# Nanobody variants against a bacterial MarR family protein

Target, a bacterial MarR family protein: MPSNERHWTFLTNHGHALVCISRDPDVRIRDIAELVGITERAAQSIVADLVEAGYVNRQRIGRRNRYEVNHDRPLRHELEADSRVGELLKVLQV

Starting nanobody (VHH): EVQLLESGGGEVQPGGSLRLSCAASGFTSLPSFMSWYRQAPGKQREWVSTITKSGYTFYAESVKGRFTISRDNAKNTLYLQMSSLRAEDTAVYYCAATFIEPAGGYYTRYWGQGTLVTVKP

Predicted starting complex, target first:
């Protein structure tokens, strides 16, 4: 019997990180890494992508970051272009 | 080769307790998640509980408050402490290890052979 198979998910790691941030605006990079199941370096890169693309605003408050998700931004793939981040998060009950 | 070996199953009376263990070997890195699943005769395998590398825990509603998942990362061993057992908890319990791909969109999951838990009426 095969002991492992490669499996797919509906969301990318970027989508999973966005869910983490939406649930906890004060989430730390190490917590995102643990919740998504990736390395801290990968989580840092993903959060940077989200900030650079305008999906997440990052504000430094003391020694920690606080995040705000831009719910009105459209999704990125052309098949998803009529949908907004806020609609996706609502379906996931975030 | 990754291998997962469950132990600790057996027969127990309603309201009793059991502790399951899962010895993991052959990993080159720690999995993203370790989990317990269970399958009762004639039913689909269902998720029971998950623990992350750093100890975040998640439980199915049907077992919350009665089961406790834990992990000894140094020994690569996963545990499930089951208490207040009911007849509906009768199932083969499977240990699973999940690796999330860094690029996203995929994961790999390894399964043990299972250990039988029977809660007698």
């Amino acid at each position: 019997m095969p002991s492992n198979e490669r499996h797919w998910t509906f969301l990318t790691n970027h989508g999973h990180a966005l869910v983490c941030i939406s649930r906890d605006p004060d989430v730390r990079i190490r917590d995102i890494a643990e919740l998504v199941g990736i390395t801290e370096r990968a989580a840092q890169s993903i959060v940077a992508d989200l900030v650079e693309a305008g999906y997440v605003n990052r504000q430094r408050i003391g020694r920690r970051n606080r995040y705000e998700v831009n719910h009105d931004r459209p999704l990125r793939h052309e098949l998803e272009a009529d949908s907004r981040v806020g609609e996706l998060l609502k379906v996931l009950q975030v | 080769e990754v291998q997962l070996l469950e132990s600790g199953g057996g027969e127990v009376q309603p309201g009793g307790s059991l502790r399951l263990s899962c010895a993991a070997s052959g990993f080159t890195s720690l999995p993203s998640f370790m989990s317990w699943y269970r399958q009762a005769p004639g039913k689909q395998r269902e998720w029971v509980s998950t623990i992350t590398k750093s100890g975040y825990t998640f439980y199915a509603e049907s077992v919350k408050g009665r089961f406790t998942i834990s992990r000894d990362n140094a020994k690569n061993t996963l545990y499930l402490q089951m208490s207040s057992l009911r007849a509906e908890d009768t199932a083969v319990y499977y240990c699973a290890a999940t690796f999330i791909e860094p690029a996203g969109g995929y994961y790999t999951r390894y399964w043990g052979q299972g250990t039988l838990v029977t809660v007698k009426p």

The site combined a loop near the target's N-terminus with a helical surface around D31, E34 and L35, followed by G37. The nanobody's CDR3 lay along the loop, pairing its backbone with target H7 and T9. CDR2 covered the helical surface, and CDR1 met target G37. Numbering is sequential along each chain and follows no antibody scheme.

All structures and binding outcomes were computed, and none has been checked by experiment. Each round mutated the incumbent, the best design up to that point.

## Round 1: Y107P + R109S

Predicted affinity fell with Y107P + R109S, and the variant had no reliable pose. In CDR3, Y107 had paired its backbone with target H7 and rested against H7 and T9, whereas binder R109 only grazed the loop. Proline lacks both the aromatic ring and a backbone NH, making it the likelier cause, though neither mutation was isolated.

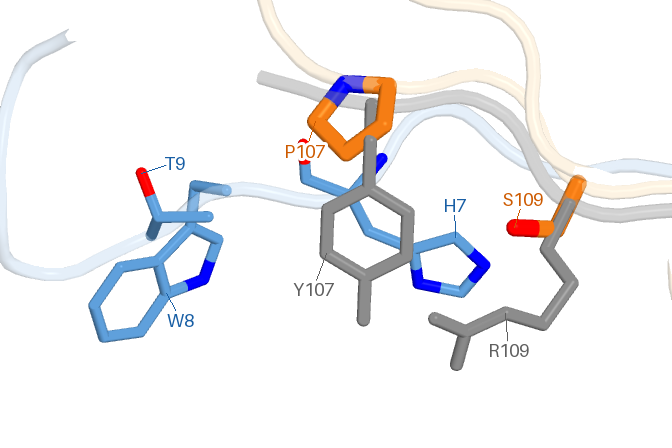
Y107P + R109S laid onto the earlier pose near target H7, W8 and T9, with old side chains gray, new ones orange and target residues blue. Only one of the repeated predictions is pictured each time, with dashes for its possible hydrogen bonds; the text follows the consensus of the predictions, so the two can differ.

## Round 2: T52K + Y106D

T52K + Y106D ranked lower and could not be placed with confidence. T52 in CDR2 had skimmed target E34, while Y106 in CDR3 had lain against target R6, H7 and W8. A short, charged aspartate probably could not replace that broad aromatic contact, but the lysine may also have contributed.

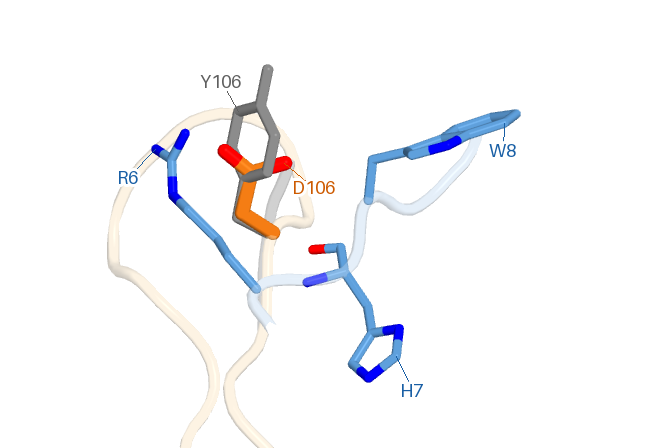
Y106D overlaid on the earlier pose, with target R6, H7 and W8.

## Round 3: S54E + R109Q

S54E + R109Q was computed to be unfavorable, leaving the pose uncertain. S54 in CDR2 had hydrogen-bonded to target E34 through both backbone and side chain, while binder R109 was peripheral. Glutamate at 54 would put two acids together, a plausible but unconfirmed explanation.

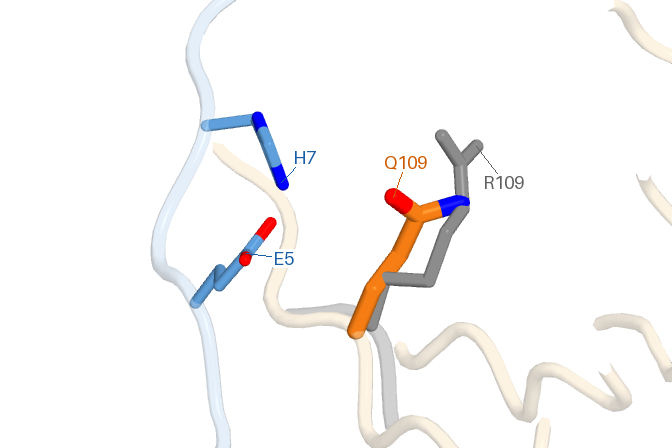
R109Q beside target E5 and H7.

## Round 4: Y107T + T108S

Y107T + T108S left predicted affinity about level and was not kept. Binder T107 preserved the backbone bond to target H7 without the ring's packing, and S108 sat more loosely on target N4. Elsewhere, CDR1 let go of target G37, while binder F33 and T52 settled on target L35 and binder K53 bonded to target E34. These gains may have offset the losses.

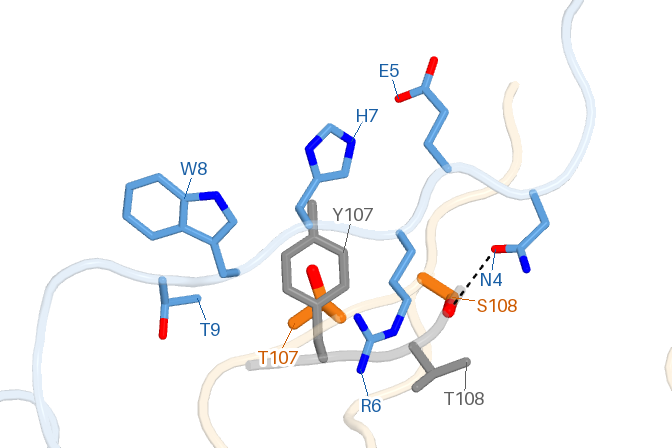
Y107T + T108S along target residues N4 to T9.

## Round 5: F58Y + I100V

F58Y + I100V ranked alongside the starting design, which remained the incumbent. Position 58 in CDR2 still leaned on target L35, and position 100 in CDR3 on target G37. Adding a hydroxyl to one and trimming a carbon from the other apparently changed little.

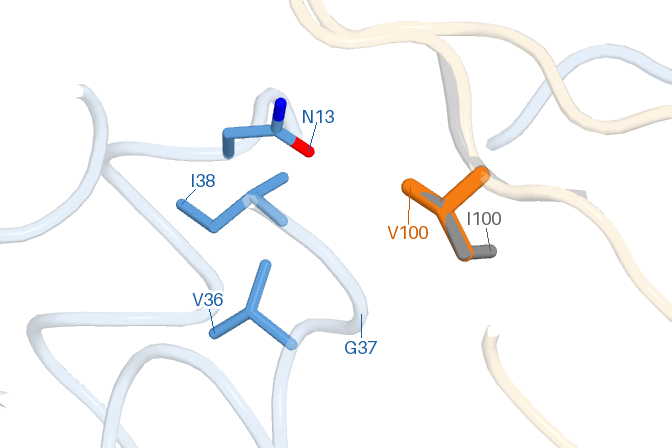
I100V with target N13, V36, G37 and I38.

## Round 6: G104N

The modelled interaction got weaker with G104N, and no dependable pose emerged. This CDR3 glycine had only brushed target N13, so lost contacts did not explain the result. The loop may have needed glycine's small size or backbone freedom.

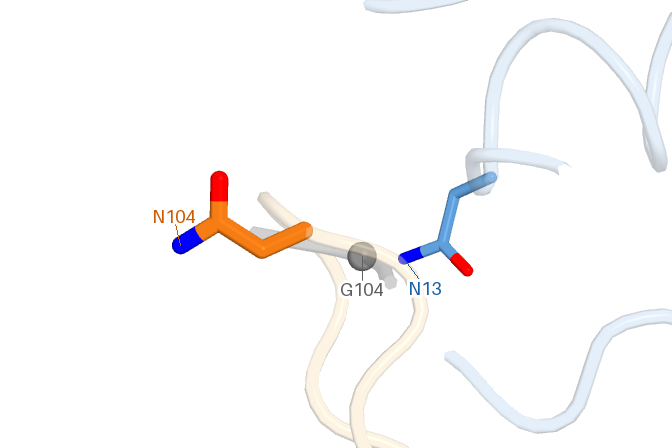
G104N superimposed on the earlier pose beside target N13.

## Round 7: Y56F + Y107F

Predicted affinity was lower for Y56F + Y107F, whose placement was uncertain. Each mutation removed a hydroxyl. Y56 in CDR2 had used its hydroxyl to bond to target D31, whereas binder Y107 bonded to target H7 through its backbone. That suggested position 56 was the more sensitive, without proving it.

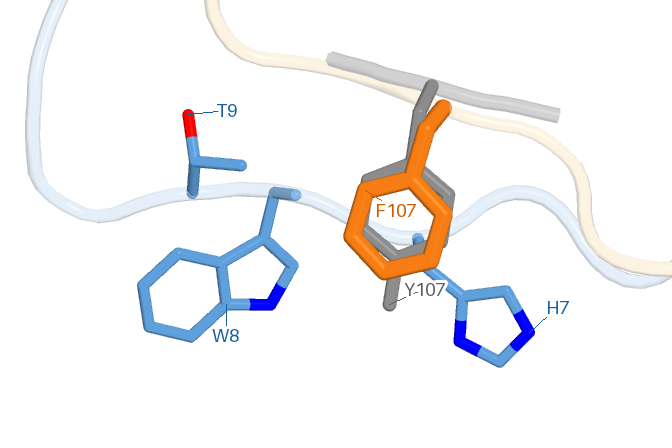
Y107F next to target H7, W8 and T9.

## Round 8: F58Q + G105E

Predicted affinity rose sharply with F58Q + G105E, which became the incumbent. The local contacts persisted: binder Q58 lay on target L35, and binder E105 kept the backbone pairing with target T9. The pose shifted, however. CDR1 left target G37, binder F33 and T52 moved onto target L35, and binder Y56 gained a hydrogen bond to target D24. A better fit on the helical surface probably helped, but this round could not separate the two mutations.

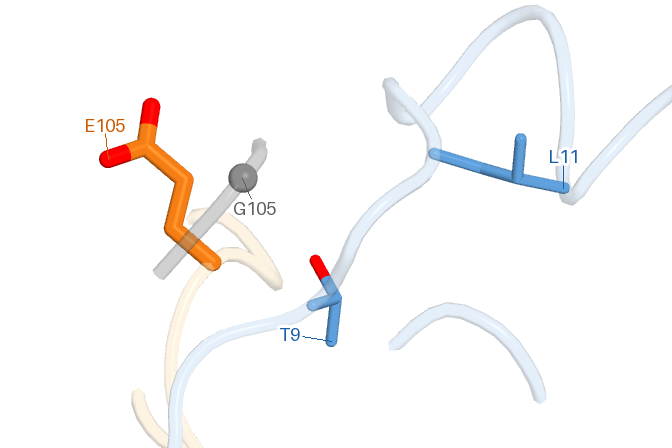
G105E with target T9 and L11.

## Round 9: F33V + E101S

F33V + E101S ranked about the same and was set aside. The smaller valine in CDR1 scarcely reached target L35, and serine in CDR3 gave up the salt bridge to target R6. Binder E105 also lost its bond to target T9, while Q58 moved from target L35 to R23. The contacts did not explain why these losses cost so little.

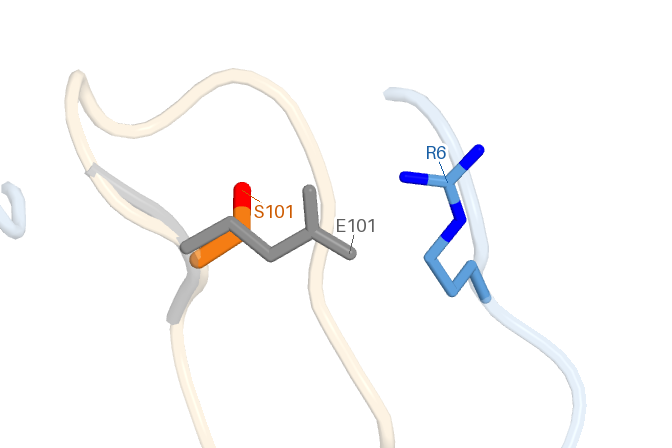
E101S near target R6.

## Round 10: E101R

E101R weakened the modelled interaction. The binder's glutamate had nestled against target R6 in a salt bridge, whereas arginine found no stable partner. Since serine had been tolerated alongside F33V, added bulk or repulsion from R6 seemed a better explanation than the missing bridge alone.

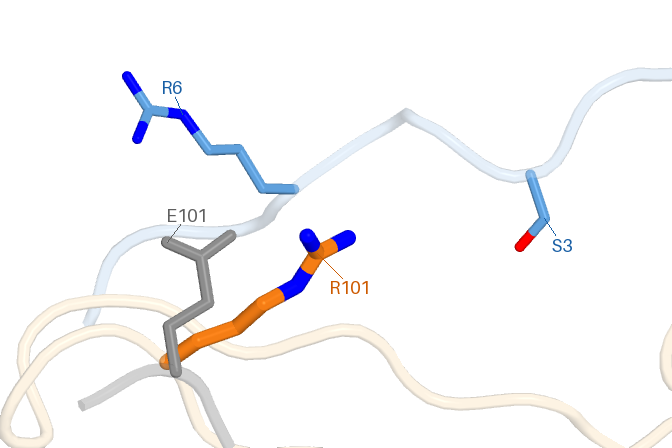
E101R with target S3 and R6.

## Round 11: Q58I + G104A

Q58I + G104A ranked below the incumbent. Although more hydrophobic, binder I58 made only glancing contact with target L35. Binder A104 gained packing against target V36, but its neighbor A103 lost a backbone bond to target N13. The added methyl may have displaced the loop, consistent with G104N, though either mutation could have been responsible.

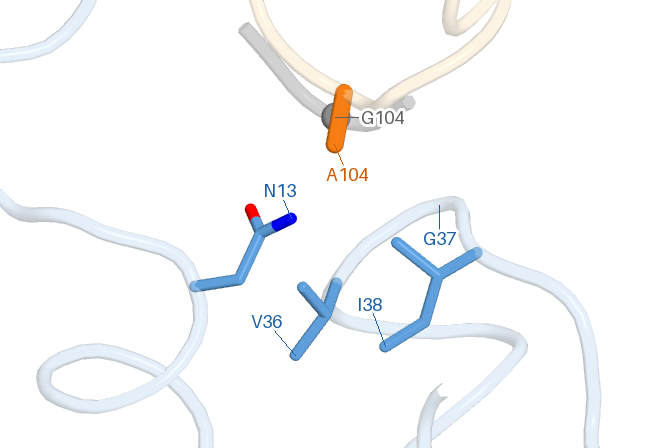
G104A among target N13, V36, G37 and I38.

## Round 12: Y56W

Y56W was computed to be unfavorable. Like tyrosine, tryptophan hydrogen-bonded to target D24 and covered target V27, D31 and L35. Nearby, however, binder Q58 lost its packing against L35, suggesting that the larger ring disturbed its neighbor's fit.

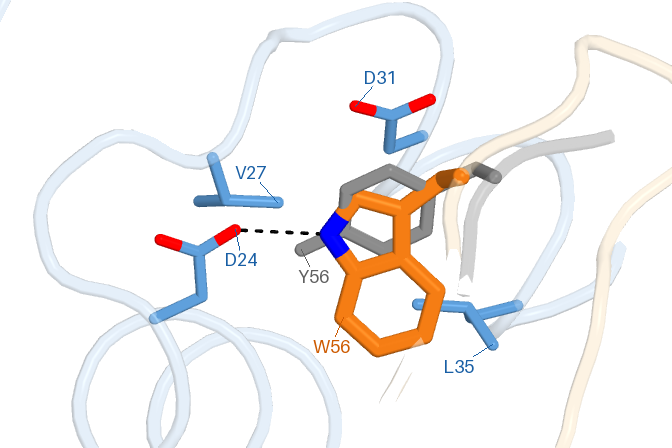
Y56W against target D24, V27, D31 and L35.

## Round 13: A103G

The modelled interaction got stronger with A103G, and the mutation was carried forward. This CDR3 position retained its backbone bond to target N13 and added one to the backbone of target G37. Binder Q58 meanwhile moved from target L35 to R23. Removing the methyl probably let the loop approach or turn in a way that alanine hindered.

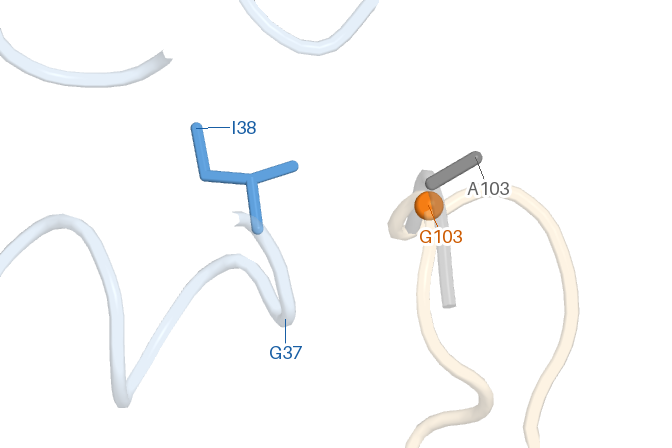
A103G beside target G37 and I38.

## Round 14: F33W + Y56P

Predicted affinity fell steeply with F33W + Y56P. Binder W33 still rested on target L35, but P56 retained only the contact with target D31, losing the D24 hydrogen bond and the packing against V27 and L35. Binder I100 also came off target V36. Losing the tyrosine's polar tip and broad ring was the likeliest cause, although bulk at 33 may have added to it.

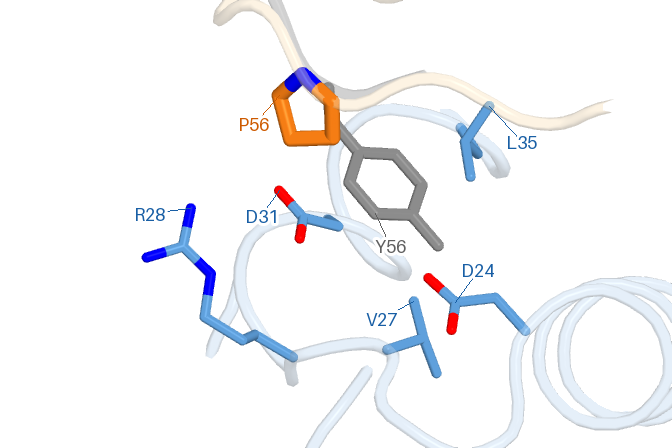
Y56P with target D24, V27, R28, D31 and L35.

## Round 15: E105G

The reversion E105G was computed to be roughly neutral, so E105 stayed. Glycine kept the backbone pairing with target T9 and also bonded to its side chain, while binder Q58 and I100 lost their packing against target R23 and V36, respectively. Glutamate thus looked dispensable. That pointed to F58Q as the main contributor in round 8, with the caveat that A103G was now present.

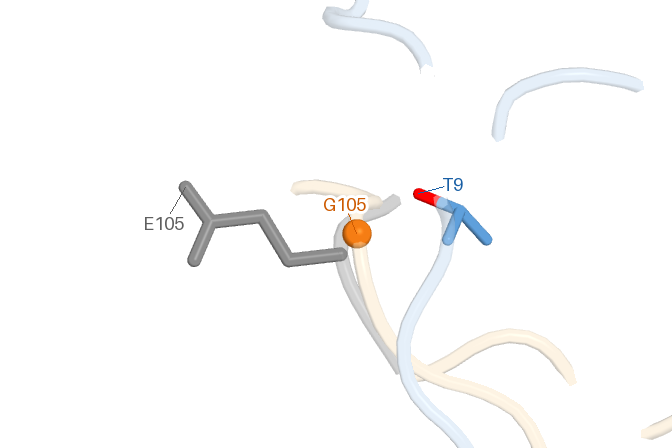
E105G next to target T9.

## Round 16: E105Y

E105Y made little difference to predicted affinity and was not adopted. Tyrosine formed the same backbone bond to target T9 as glutamate and glycine had. With such different side chains ranking alike, this position appeared to work through its main chain.

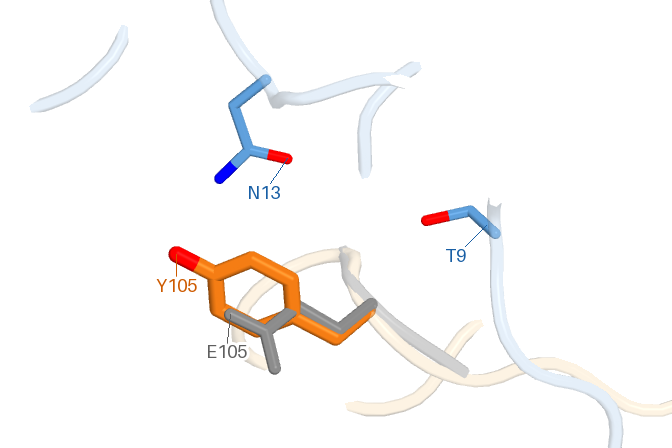
E105Y near target T9 and N13.

## Round 17: Y107F + T108D

Y107F + T108D ranked about even with the incumbent and did not replace it. Binder F107 preserved the contacts with target H7 and T9. Binder T108 had only skirted the loop, whereas D108 bonded to the backbone of target R6. The backbone of framework R45 also bonded to target Q93, yet no net benefit was predicted. Tolerance of F107 here added to the suspicion that Y56F caused the drop in round 7.

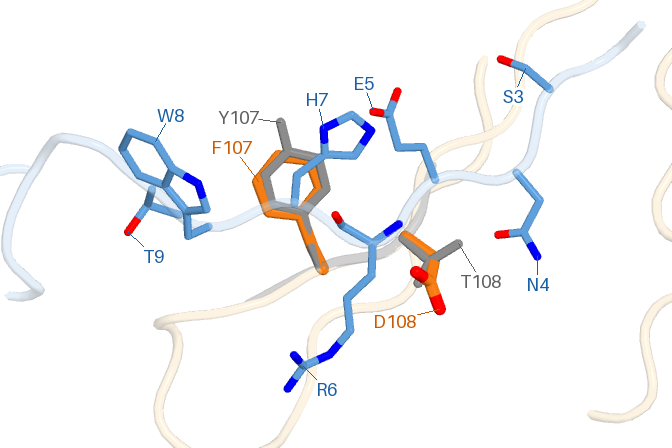
Y107F + T108D along target residues S3 to T9.

## Round 18: F33L

F33L ranked higher and became the incumbent. Leucine sat against target L35 as phenylalanine had, so the visible gains lay elsewhere. Binder Q58 traded packing against target R23 for a hydrogen bond and regained target L35, while binder Y110 settled on target S3. Leucine may have allowed closer seating while still reaching L35, which valine had hardly done.

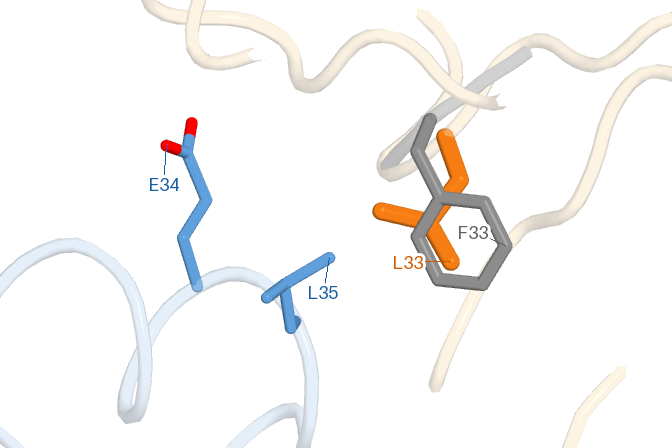
F33L beside target E34 and L35.

## Round 19: K53N

Predicted affinity was essentially unchanged by K53N, which was left out. Both residues bonded to target E34 through the CDR2 backbone, suggesting that lysine's charge added little despite the nearby acid.

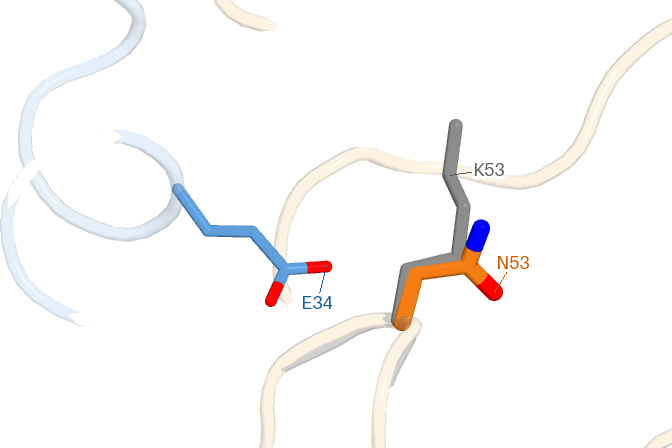
K53N with target E34.

## The final design: F33L + F58Q + A103G + G105E

The best design came from round 18, and its predicted affinity was far higher than that of the start.

Final nanobody: EVQLLESGGGEVQPGGSLRLSCAASGFTSLPSLMSWYRQAPGKQREWVSTITKSGYTQYAESVKGRFTISRDNAKNTLYLQMSSLRAEDTAVYYCAATFIEPGGEYYTRYWGQGTLVTVKP

Its confidently modelled interface placed CDR2 and L33 around target L35, with framework W47 against target R23. CDR3 stretched from target G37 to the N-terminal loop, where binder T108 and Y110 met target N4 and S3.

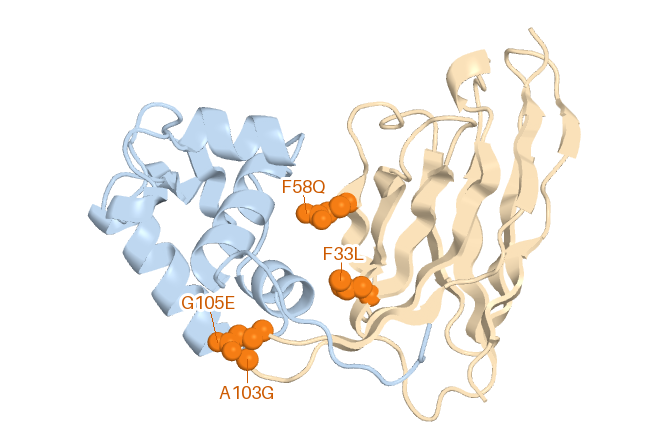
The whole final complex, with the target pale blue, the binder pale orange and side chains that differ from the start as orange spheres.

## What this target wants from a binder

On the helical surface, the predictions favored moderately sized side chains that combined packing with hydrogen bonds. Binder Y56 covered target V27, D31 and L35 while bonding to D24. Glutamine at binder 58 spanned target R23 and L35, and leucine at 33 suited L35. The small hydroxyl residues at binder 52 and 54 engaged target E34, though neither was varied alone.

In CDR3, the predictions favored backbone access. Glycines at 103 and 104 paired with target G37, while positions 105 and 107 paired with target T9 and H7 and accepted several side chains. Binder Y106 supplied aromatic packing against target R6 and W8, and E101 complemented R6 without appearing essential.

The clearest things to avoid, each computed to be unfavorable alone, were tryptophan at binder 56, arginine at 101 and asparagine at 104. Paired mutations also cast doubt on proline at 56 or 107, phenylalanine at 56, acids at 54 or 106, isoleucine at 58 and alanine at 104.